Student: What are we starting from?

Tutor: An antibody Fv and its target, an XRE family transcriptional regulator. Every structure and binding effect here is a computational prediction, with no laboratory measurement behind it.

Student: Here are the sequences, numbered sequentially along each chain.

Target: MVKATSITNSIRGLRFEHGEMTQADLARQVGVTRQTIIAIEQGRYSPSLEVAFQIARVFNRPLDEVFQYPAGPTPPASPAPPTPGGRS

Starting design: VH: EVQLVQSGAEVKKPGASVKVSCKASGYTFTDYFLYWVRQAPGQGLEWIGEILVEFGATNFNEKFKSRATLTVDTSTSTAYLELSSLRSEDTAVYYCARGFDDYYWGQGTLVTVSS VL: DIQMTQSPSSLSASVGDRVTITCKASQNIYKDLAWFQQKPGKAPKGLIRSATTLESGVPSRFSGSGSGTDFTLTISSLQPEDFATYYCQQYGTATSTFGQGTKVEIK

The predicted pose of the binder on its target:
């Protein structure tokens, strides 16, 4: 497994469901190159959060229906965030 | 006309590093992946890694990950492969290539590693 | 990594023969496969992208087929200039791999 990203996605299927949208069409709508869309689909590049949301908006889907992380749909429990500069 | 012109042949000793350049012309450099492949004498093609030029993002064959560095200079439309800790098994022709659409390959750069 | 098993490793054929070369991927790569031709002392040349799409300037006697894990390059009528080694390449994941190559010799 290449360690560039563990995020998977459903973009290929979503493009076909949306009028057989091409990678070039999706790239144009998001403002990235066609090969960047190819890279994202193939797990070669993890997009910025903003680009990920832009892709999800093209498909009118929640982000987690477009991109998935392999630890499952619920992230591991996090410790409480640190208190900035102060005490509890 | 798309062209990928590589730097000249190199002779190196074991333990040294080599940096091969690949100057692109005839297309928008930032629109494409650029990948590197090598071919040892009498052997097949071996993928080294790639760079998504738009963002500088890289992926590597695990075999090379600890020794290879891929960079680009978008102001000169030039990509670079640096391979460190060379050994005799690294003797090969090294190619750069533009991927995914209408493939174009550089002419190759022979790197010879010998004592 | 996805293993690409290319067969045969070599073959001999006569001018005019139909030649087929196969690549098998160790997992589904959809149609993310390219074919290349390499002549001795030369850089590889692209023939097919996306499993079936002919590159510009490639003669129509070359064709590609397949999807998923099984892919075929066909030369419908072998010509003397088709003596070369042929490689498949998968690019369906972040780690690309090549098949071992098939050397085609003209009788």
């Amino acid at each position: 497994m290449v360690k560039a990203t563990s995020i998977t996605n459903s973009i290929r299927g979503l493009r076909f469901e949306h009028g057989e949208m091409t990678q070039a069409d999706l790239a144009r709508q998001v403002g990235v190159t066609r090969q960047t869309i190819i890279a994202i689909e193939q797990g070669r590049y993890s997009p910025s959060l903003e680009v990920a949301f832009q892709i999800a908006r093209v498909f009118n889907r929640p982000l987690d229906e477009v991109f998935q992380y392999p630890a499952g749909p619920t992230p591991p429990a996090s410790p409480a965030p640190p208190t900035p500069g102060g005490r509890s | 006309e798309v062209q990928l012109v590589q730097s000249g042949a190199e002779v190196k000793k074991p333990g040294a590093s080599v940096k091969v350049s690949c100057k692109a012309s005839g297309y928008t450099f930032t629109d494409y992946f650029l990948y590197w492949v090598r071919q040892a004498p009498g052997q097949g093609l071996e993928w080294i890694g790639e760079i998504l030029v738009e963002f500088g993002a890289t992926n590597f064959n695990e075999k090379f990950k600890s020794r290879a560095t891929l960079t680009v200079d978008t102001s000169t439309s030039t990509a670079y492969l640096e391979l460190s800790s060379l050994r005799s098994e690294d003797t090969a022709v090294y190619y750069c290539a533009r991927g995914f659409d209408d493939y174009y390959w550089g002419q190759g750069t022979l790197v010879t590693v010998s004592s | 990594d996805i293993q690409m098993t290319q067969s045969p490793s070599s073959l001999s054929a006569s001018v005019g023969d139909r030649v087929t070369i196969t690549c098998k991927a160790s997992q589904n790569i959809y149609k993310d496969l390219a074919w290349f031709q390499q002549k001795p002392g030369k850089a590889p040349k692209g023939l097919i992208r996306s499993a079936t799409t002919l590159e510009s300037g490639v003669p129509s006697r070359f064709s590609g087929s397949g999807s998923g894990t099984d892919f075929t390059l066909t030369i419908s009528s072998l010509q003397p200039e088709d003596f070369a080694t042929y490689y498949c390449q998968q690019y369906g994941t972040a780690t690309s791999t090549f098949g071992q190559g098939t050397k085609v010799e003209i009788k």

How does the antibody sit?

Tutor: The heavy chain covers the target helix bearing Arg34, Gln35, Thr36, Ile38 and Ala39, while its CDR-H2 lies against target Tyr45. Target Arg44 forms a salt bridge with heavy Glu50 and hydrogen bonds with the backbone of light CDR-L3. Light CDR-L1 reaches target Arg12.

Student: How does light Tyr91Gln bind compared with the start?

Tutor: More tightly in the prediction, so we keep it. This CDR-L3 residue bonds to target Gln42 and Arg44 through its backbone both before and after, so the ring appears dispensable. Heavy Asp101 also gains a hydrogen bond to target Gln35, which may contribute.

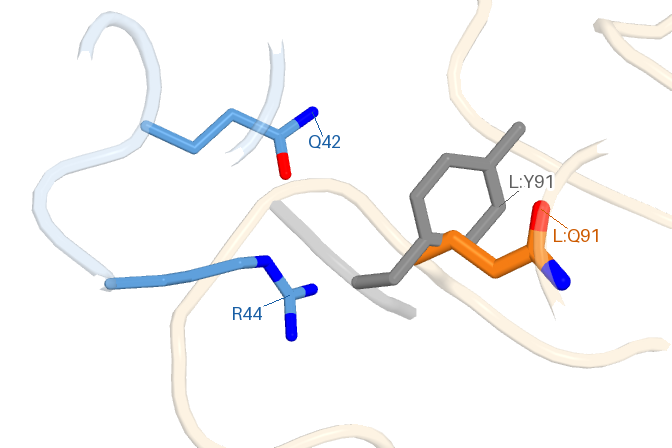
Light Tyr91Gln by target Gln42 and Arg44, with the old side chain gray, the new one orange and target residues blue. Throughout, dashed lines are the polar contacts of just the one model drawn; a bond that most other predictions lack is treated as absent in the text.

Student: Could light Asp32Glu boost binding?

Tutor: No, it is predicted to reduce it. The longer acid trades a salt bridge with target Arg12 for a hydrogen bond to Gln42, and heavy Phe33 stops packing on target Gln35. That seems a poor exchange in this setting.

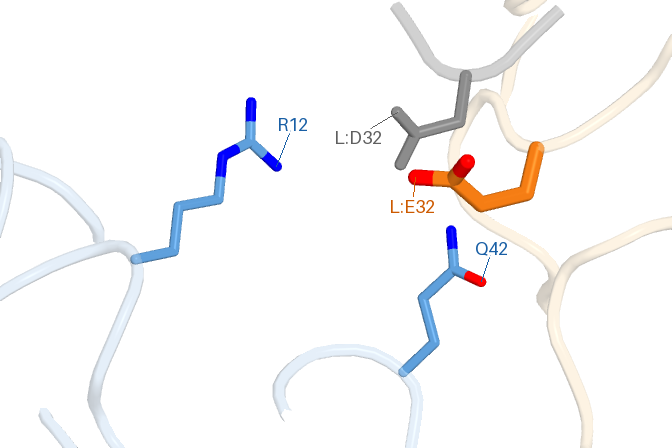
Light Asp32Glu with target Arg12 and Gln42.

Student: Does heavy Tyr32Thr + Leu52Ile + Phe100Leu compromise recognition?

Tutor: Yes, severely, in the prediction. Tyr32 packed on target Gln35, Leu52 on Tyr45, and Phe100 on Gln35, Ile38 and Arg44. The variant has no reliable placement, so we cannot read new contacts or blame one mutation.

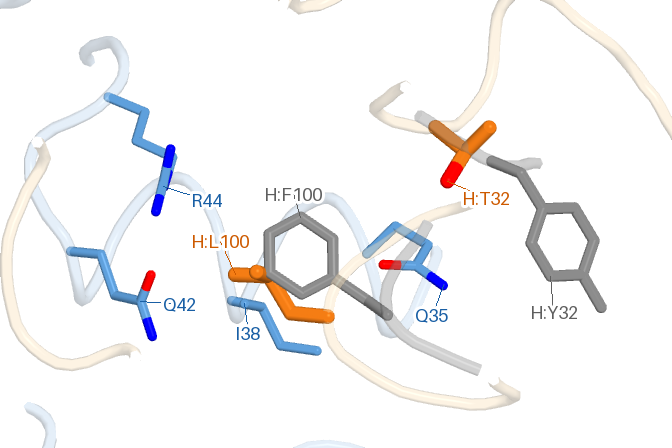
Heavy Phe100Leu and Tyr32Thr with target Gln35, Ile38, Gln42 and Arg44.

Student: Is the interaction likely to be reinforced by heavy Thr30Ser + Leu34Met + Phe100Leu?

Tutor: Yes, it is predicted to be, and all three go forward. Ser30 only grazes target Thr33, and position 34 still makes no lasting contact. Leu100, in CDR-H3, holds target Gln35 and Ile38 but releases Arg44, which now bonds to heavy Tyr35. Heavy Glu54 and Phe55 gain packing on target Val32, while the light chain loses its Arg12 salt bridge and the bond from Thr93 to Arg44. This round alone cannot apportion the credit.

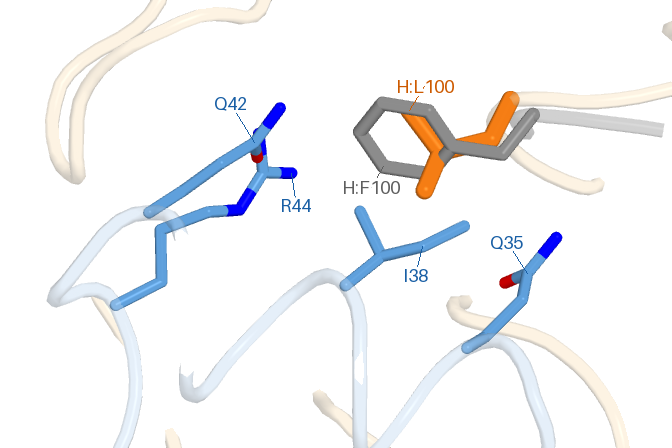
Heavy Phe100Leu with target Gln35, Ile38, Gln42 and Arg44.

Student: How would heavy Phe55Leu change engagement?

Tutor: It greatly weakens the modelled engagement. The CDR-H2 ring spanned target Val32, Thr36 and Tyr45, whereas leucine just brushes Thr36. Heavy Phe33 also loses target Arg44. This patch probably needs a broad aromatic face.

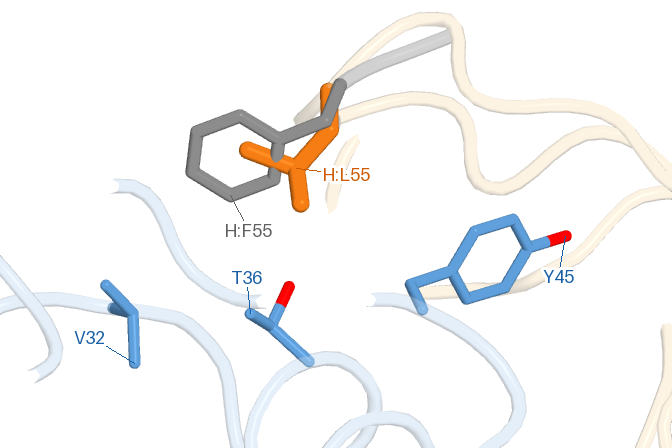
Heavy Phe55Leu with target Val32, Thr36 and Tyr45.

Student: Is heavy Leu100Met an improvement or a regression?

Tutor: A large predicted regression. Methionine keeps target Ile38 but loses Gln35. A slender, flexible chain may fill this spot less well than branched leucine.

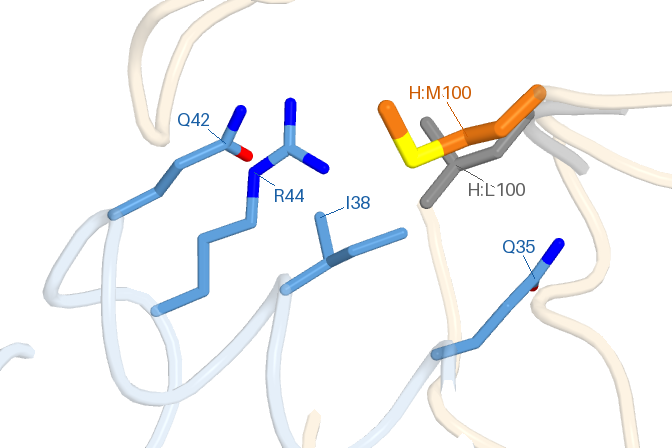
Heavy Leu100Met with target Gln35, Ile38, Gln42 and Arg44.

Student: How does heavy Leu52Glu + light Gly92Val compare with the best design so far?

Tutor: It is predicted to bind far more weakly, with no dependable pose. Leu52 packed on target Thr36 and Tyr45, and Gly92 lay lightly against Gln42 and Arg44. Burying a charge or crowding the light loop could each be responsible.

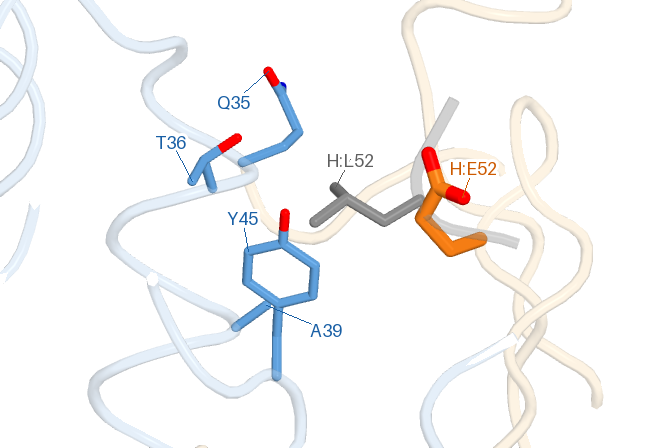
Heavy Leu52Glu with target Gln35, Thr36, Ala39 and Tyr45.

Student: Could light Ala94Glu strengthen binding?

Tutor: No, predicted binding falls sharply, and the complex has no trustworthy arrangement. Alanine fitted against target Ala4 and Arg44. An acid near arginine sounds attractive, but this spot may lack room for a long, charged side chain.

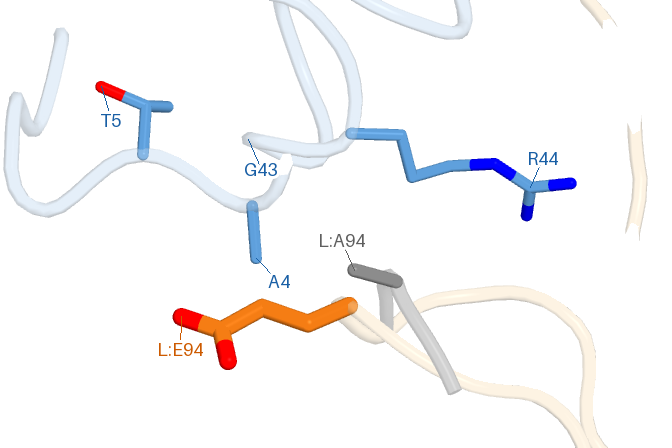
Light Ala94Glu laid onto the earlier pose, with target Ala4, Thr5, Gly43 and Arg44.

Student: Does heavy Leu100Phe compromise recognition?

Tutor: Yes, predicted recognition declines. The ring regains target Arg44, heavy Glu50 packs on that arginine, and the light chain recovers its Arg12 salt bridge and Thr93 bond. But heavy Tyr35 loses its bond to Arg44, and the packing on target Val32 goes. This reversal isolates leucine's benefit, which may come from leaving Arg44 room to meet Tyr35.

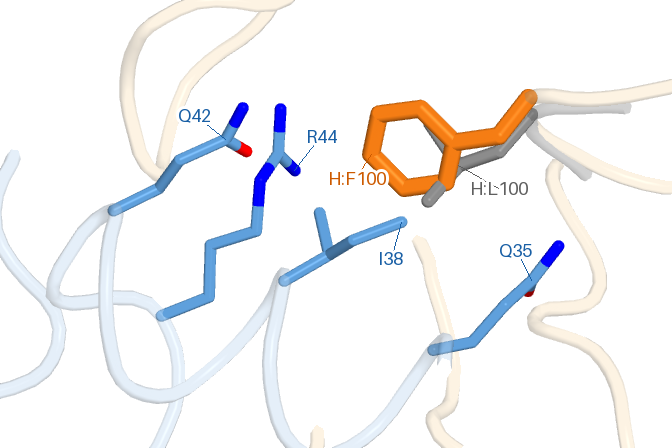
Heavy Leu100Phe with target Gln35, Ile38, Gln42 and Arg44.

Student: Would heavy Ser30Trp + Tyr35Glu reinforce the interaction?

Tutor: No, it is predicted to undermine it. Tryptophan, like serine, only skims target Thr33. Glu35 loses tyrosine's bond to target Arg44, perhaps for lack of reach. Heavy Leu100 picks up that arginine while light Ala94 lets it go. The lost bond is a plausible cause, though the mutations are not separated.

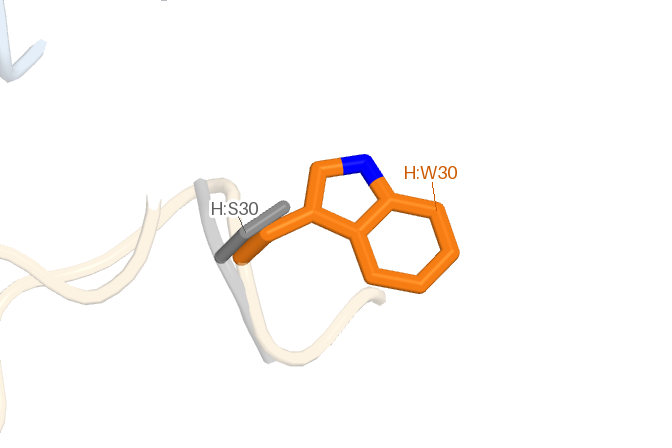
Heavy Ser30Trp, with no target residue close enough to be drawn.

Student: What would heavy Phe33Leu + heavy Phe55Leu + light Ala94Phe do to engagement?

Tutor: Weaken it greatly in the model, and shift the pose. Leu33 keeps the backbone bond to target Gln35 but loses the ring's packing on Gln35, Ala39 and Arg44. Leu55 again scarcely reaches Thr36. Phe94 retains alanine's partners, target Ala4 and Arg44, and the Arg12 salt bridge returns. Phe55Leu was costly alone, so the others' effects are unclear.

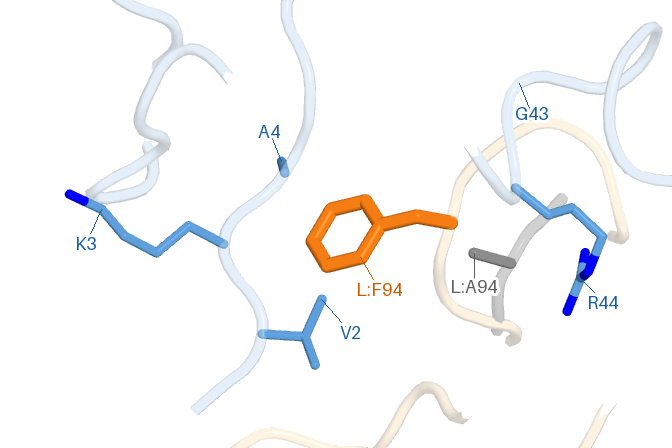
Light Ala94Phe with target Val2, Lys3, Ala4, Gly43 and Arg44.

Student: Is heavy Ser30Thr + Ala57Leu + Asn59Gly a step forward or back?

Tutor: A long step back, by prediction. Thr30 gains a backbone bond to target Gln35, and Leu57 adds Val2 to its Tyr45 contact, but Gly59 loses asparagine's bond to the Arg44 backbone. The pose shifts, moving heavy Phe33 off target Ala39 and Arg44 toward Ile38. The new contacts apparently cannot replace the original fit.

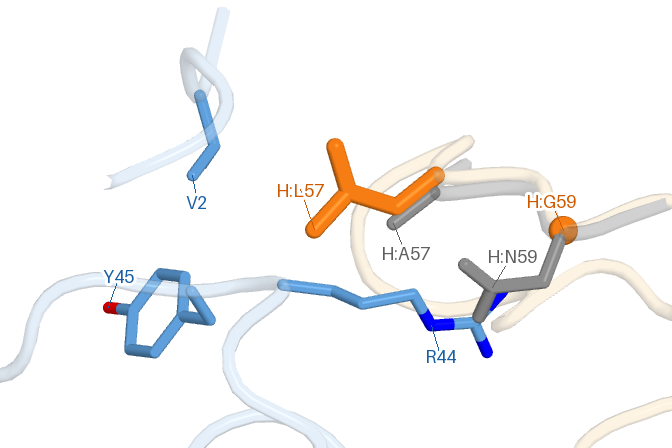
Heavy Ala57Leu and Asn59Gly with target Val2, Arg44 and Tyr45, the old binder laid onto the new pose.

Student: How does heavy Ala57Gly + light Gly92Pro bind relative to the best design so far?

Tutor: Far more weakly, the prediction says, and without a credible pose. Glycine removes the methyl group that rested on target Tyr45, while proline constrains the loop beside Gln42 and Arg44. Either could matter.

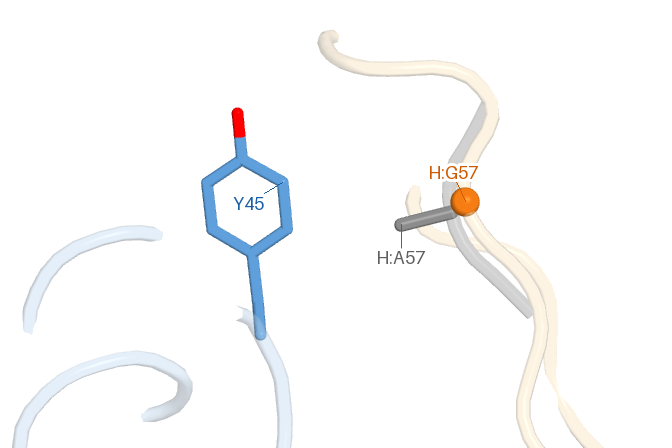
Heavy Ala57Gly laid onto the earlier pose, with target Tyr45.

Student: Could heavy Phe33Thr + Glu54Ser boost binding?

Tutor: No, expected binding drops steeply and the antibody sits differently. Phe33's packing disappears, as do Glu54's hydrogen bonds to target Thr33 and Thr36. Both replacements bond to target Gln35 instead. Small polar residues probably cannot anchor the original pose.

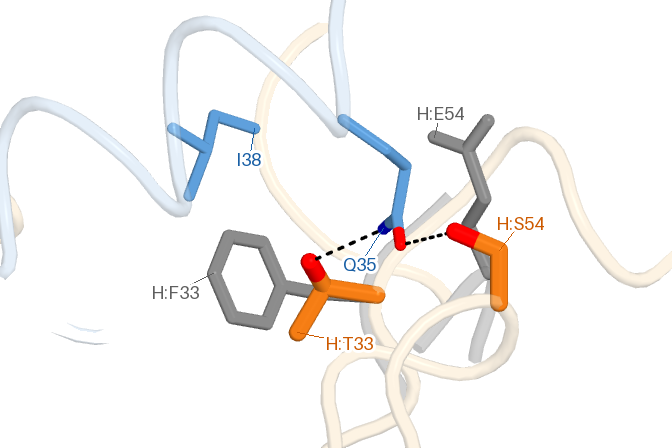
Heavy Glu54Ser and Phe33Thr with target Gln35 and Ile38, the old binder laid onto the new pose.

Student: Does light Tyr30Asp + Asp32Glu compromise recognition?

Tutor: No, predicted recognition improves, and both are kept. Tyr30 only grazed target Arg12, and Asp30 has no stable contact. Position 32 brushes target Gln42 either way, while light Thr93 regains its backbone bond to Arg44. Unlike in round two, Asp32 has no salt bridge to lose. Still, the local contacts do not explain the gain, and neither mutation can claim it alone.

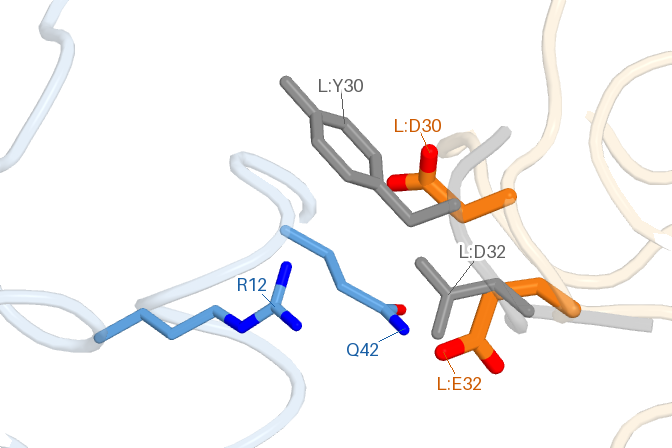
Light Asp32Glu and Tyr30Asp with target Arg12 and Gln42.

Student: Is heavy Leu52Ile likely to reinforce the interaction?

Tutor: No, it is predicted to undermine it badly. Isoleucine keeps target Tyr45 but loses Thr36, and heavy Phe33 loses target Arg44. The two side chains are equal in size, so branching next to the backbone probably spoils the fit.

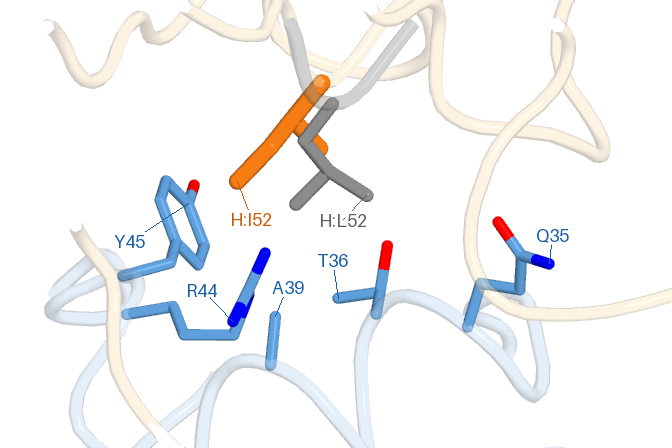
Heavy Leu52Ile with target Gln35, Thr36, Ala39, Arg44 and Tyr45.

Student: How would heavy Ser30Gly + Phe33Ile + Gly99Asp change engagement?

Tutor: Modelled engagement weakens drastically, leaving no convincing pose. Ser30 was peripheral, but Phe33 and Gly99 both bonded to target Gln35 through their backbones. Losing the ring or adding a charged side chain there could disrupt the fit.

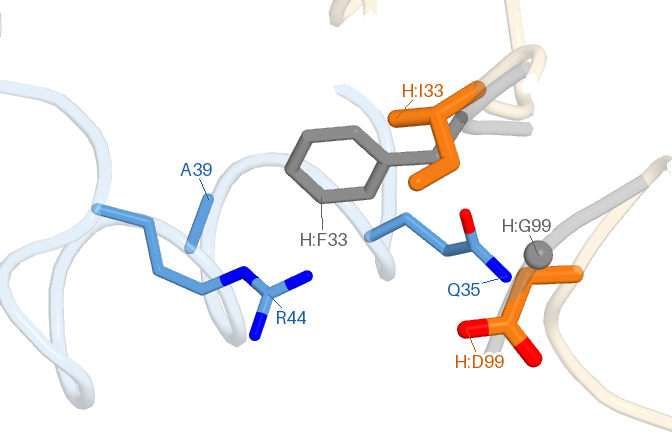
Heavy Phe33Ile and Gly99Asp laid onto the earlier pose, with target Gln35, Ala39 and Arg44.

Student: Which design is best overall?

Tutor: The one from round fifteen, carrying heavy Thr30Ser + Leu34Met + Phe100Leu and light Tyr30Asp + Asp32Glu + Tyr91Gln. It is predicted to bind far better than the start, with a confidently modelled interface.

Final design: VH: EVQLVQSGAEVKKPGASVKVSCKASGYTFSDYFMYWVRQAPGQGLEWIGEILVEFGATNFNEKFKSRATLTVDTSTSTAYLELSSLRSEDTAVYYCARGLDDYYWGQGTLVTVSS VL: DIQMTQSPSSLSASVGDRVTITCKASQNIDKELAWFQQKPGKAPKGLIRSATTLESGVPSRFSGSGSGTDFTLTISSLQPEDFATYYCQQQGTATSTFGQGTKVEIK

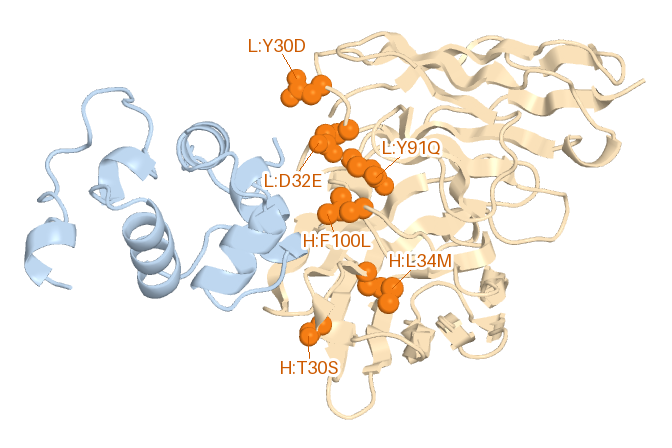
The whole final complex, with the target pale blue, the binder pale orange and side chains that differ from the start as orange spheres.

Student: So what does this target want from a binder?

Tutor: The predictions favor closely fitted nonpolar side chains on the heavy chain: aromatic Phe55 across target Val32, Thr36 and Tyr45, Leu52 against Thr36 and Tyr45, and Leu100 against Gln35 and Ile38. They also support Phe33 over Gln35, Ala39 and Arg44, although it was only changed in combinations.

Around that core, the favored design is polar. Heavy Tyr35, Glu50 and Asn59 and the light CDR-L3 backbone hold target Arg44, heavy Glu54 bonds to target Thr33 and Thr36, and heavy Asp101 meets target Arg34 and Gln35. Light 91 does better with glutamine than tyrosine, and the salt bridge to target Arg12 appears optional.

The predictions argue against leucine at heavy 55, isoleucine at heavy 52, methionine or phenylalanine at heavy 100, and glutamate at light 94. More tentatively, they favor leaving heavy Ala57, heavy Gly99 and light Gly92 as they are. Even conservative swaps can be costly in this core, where shape seems to matter as much as chemical class.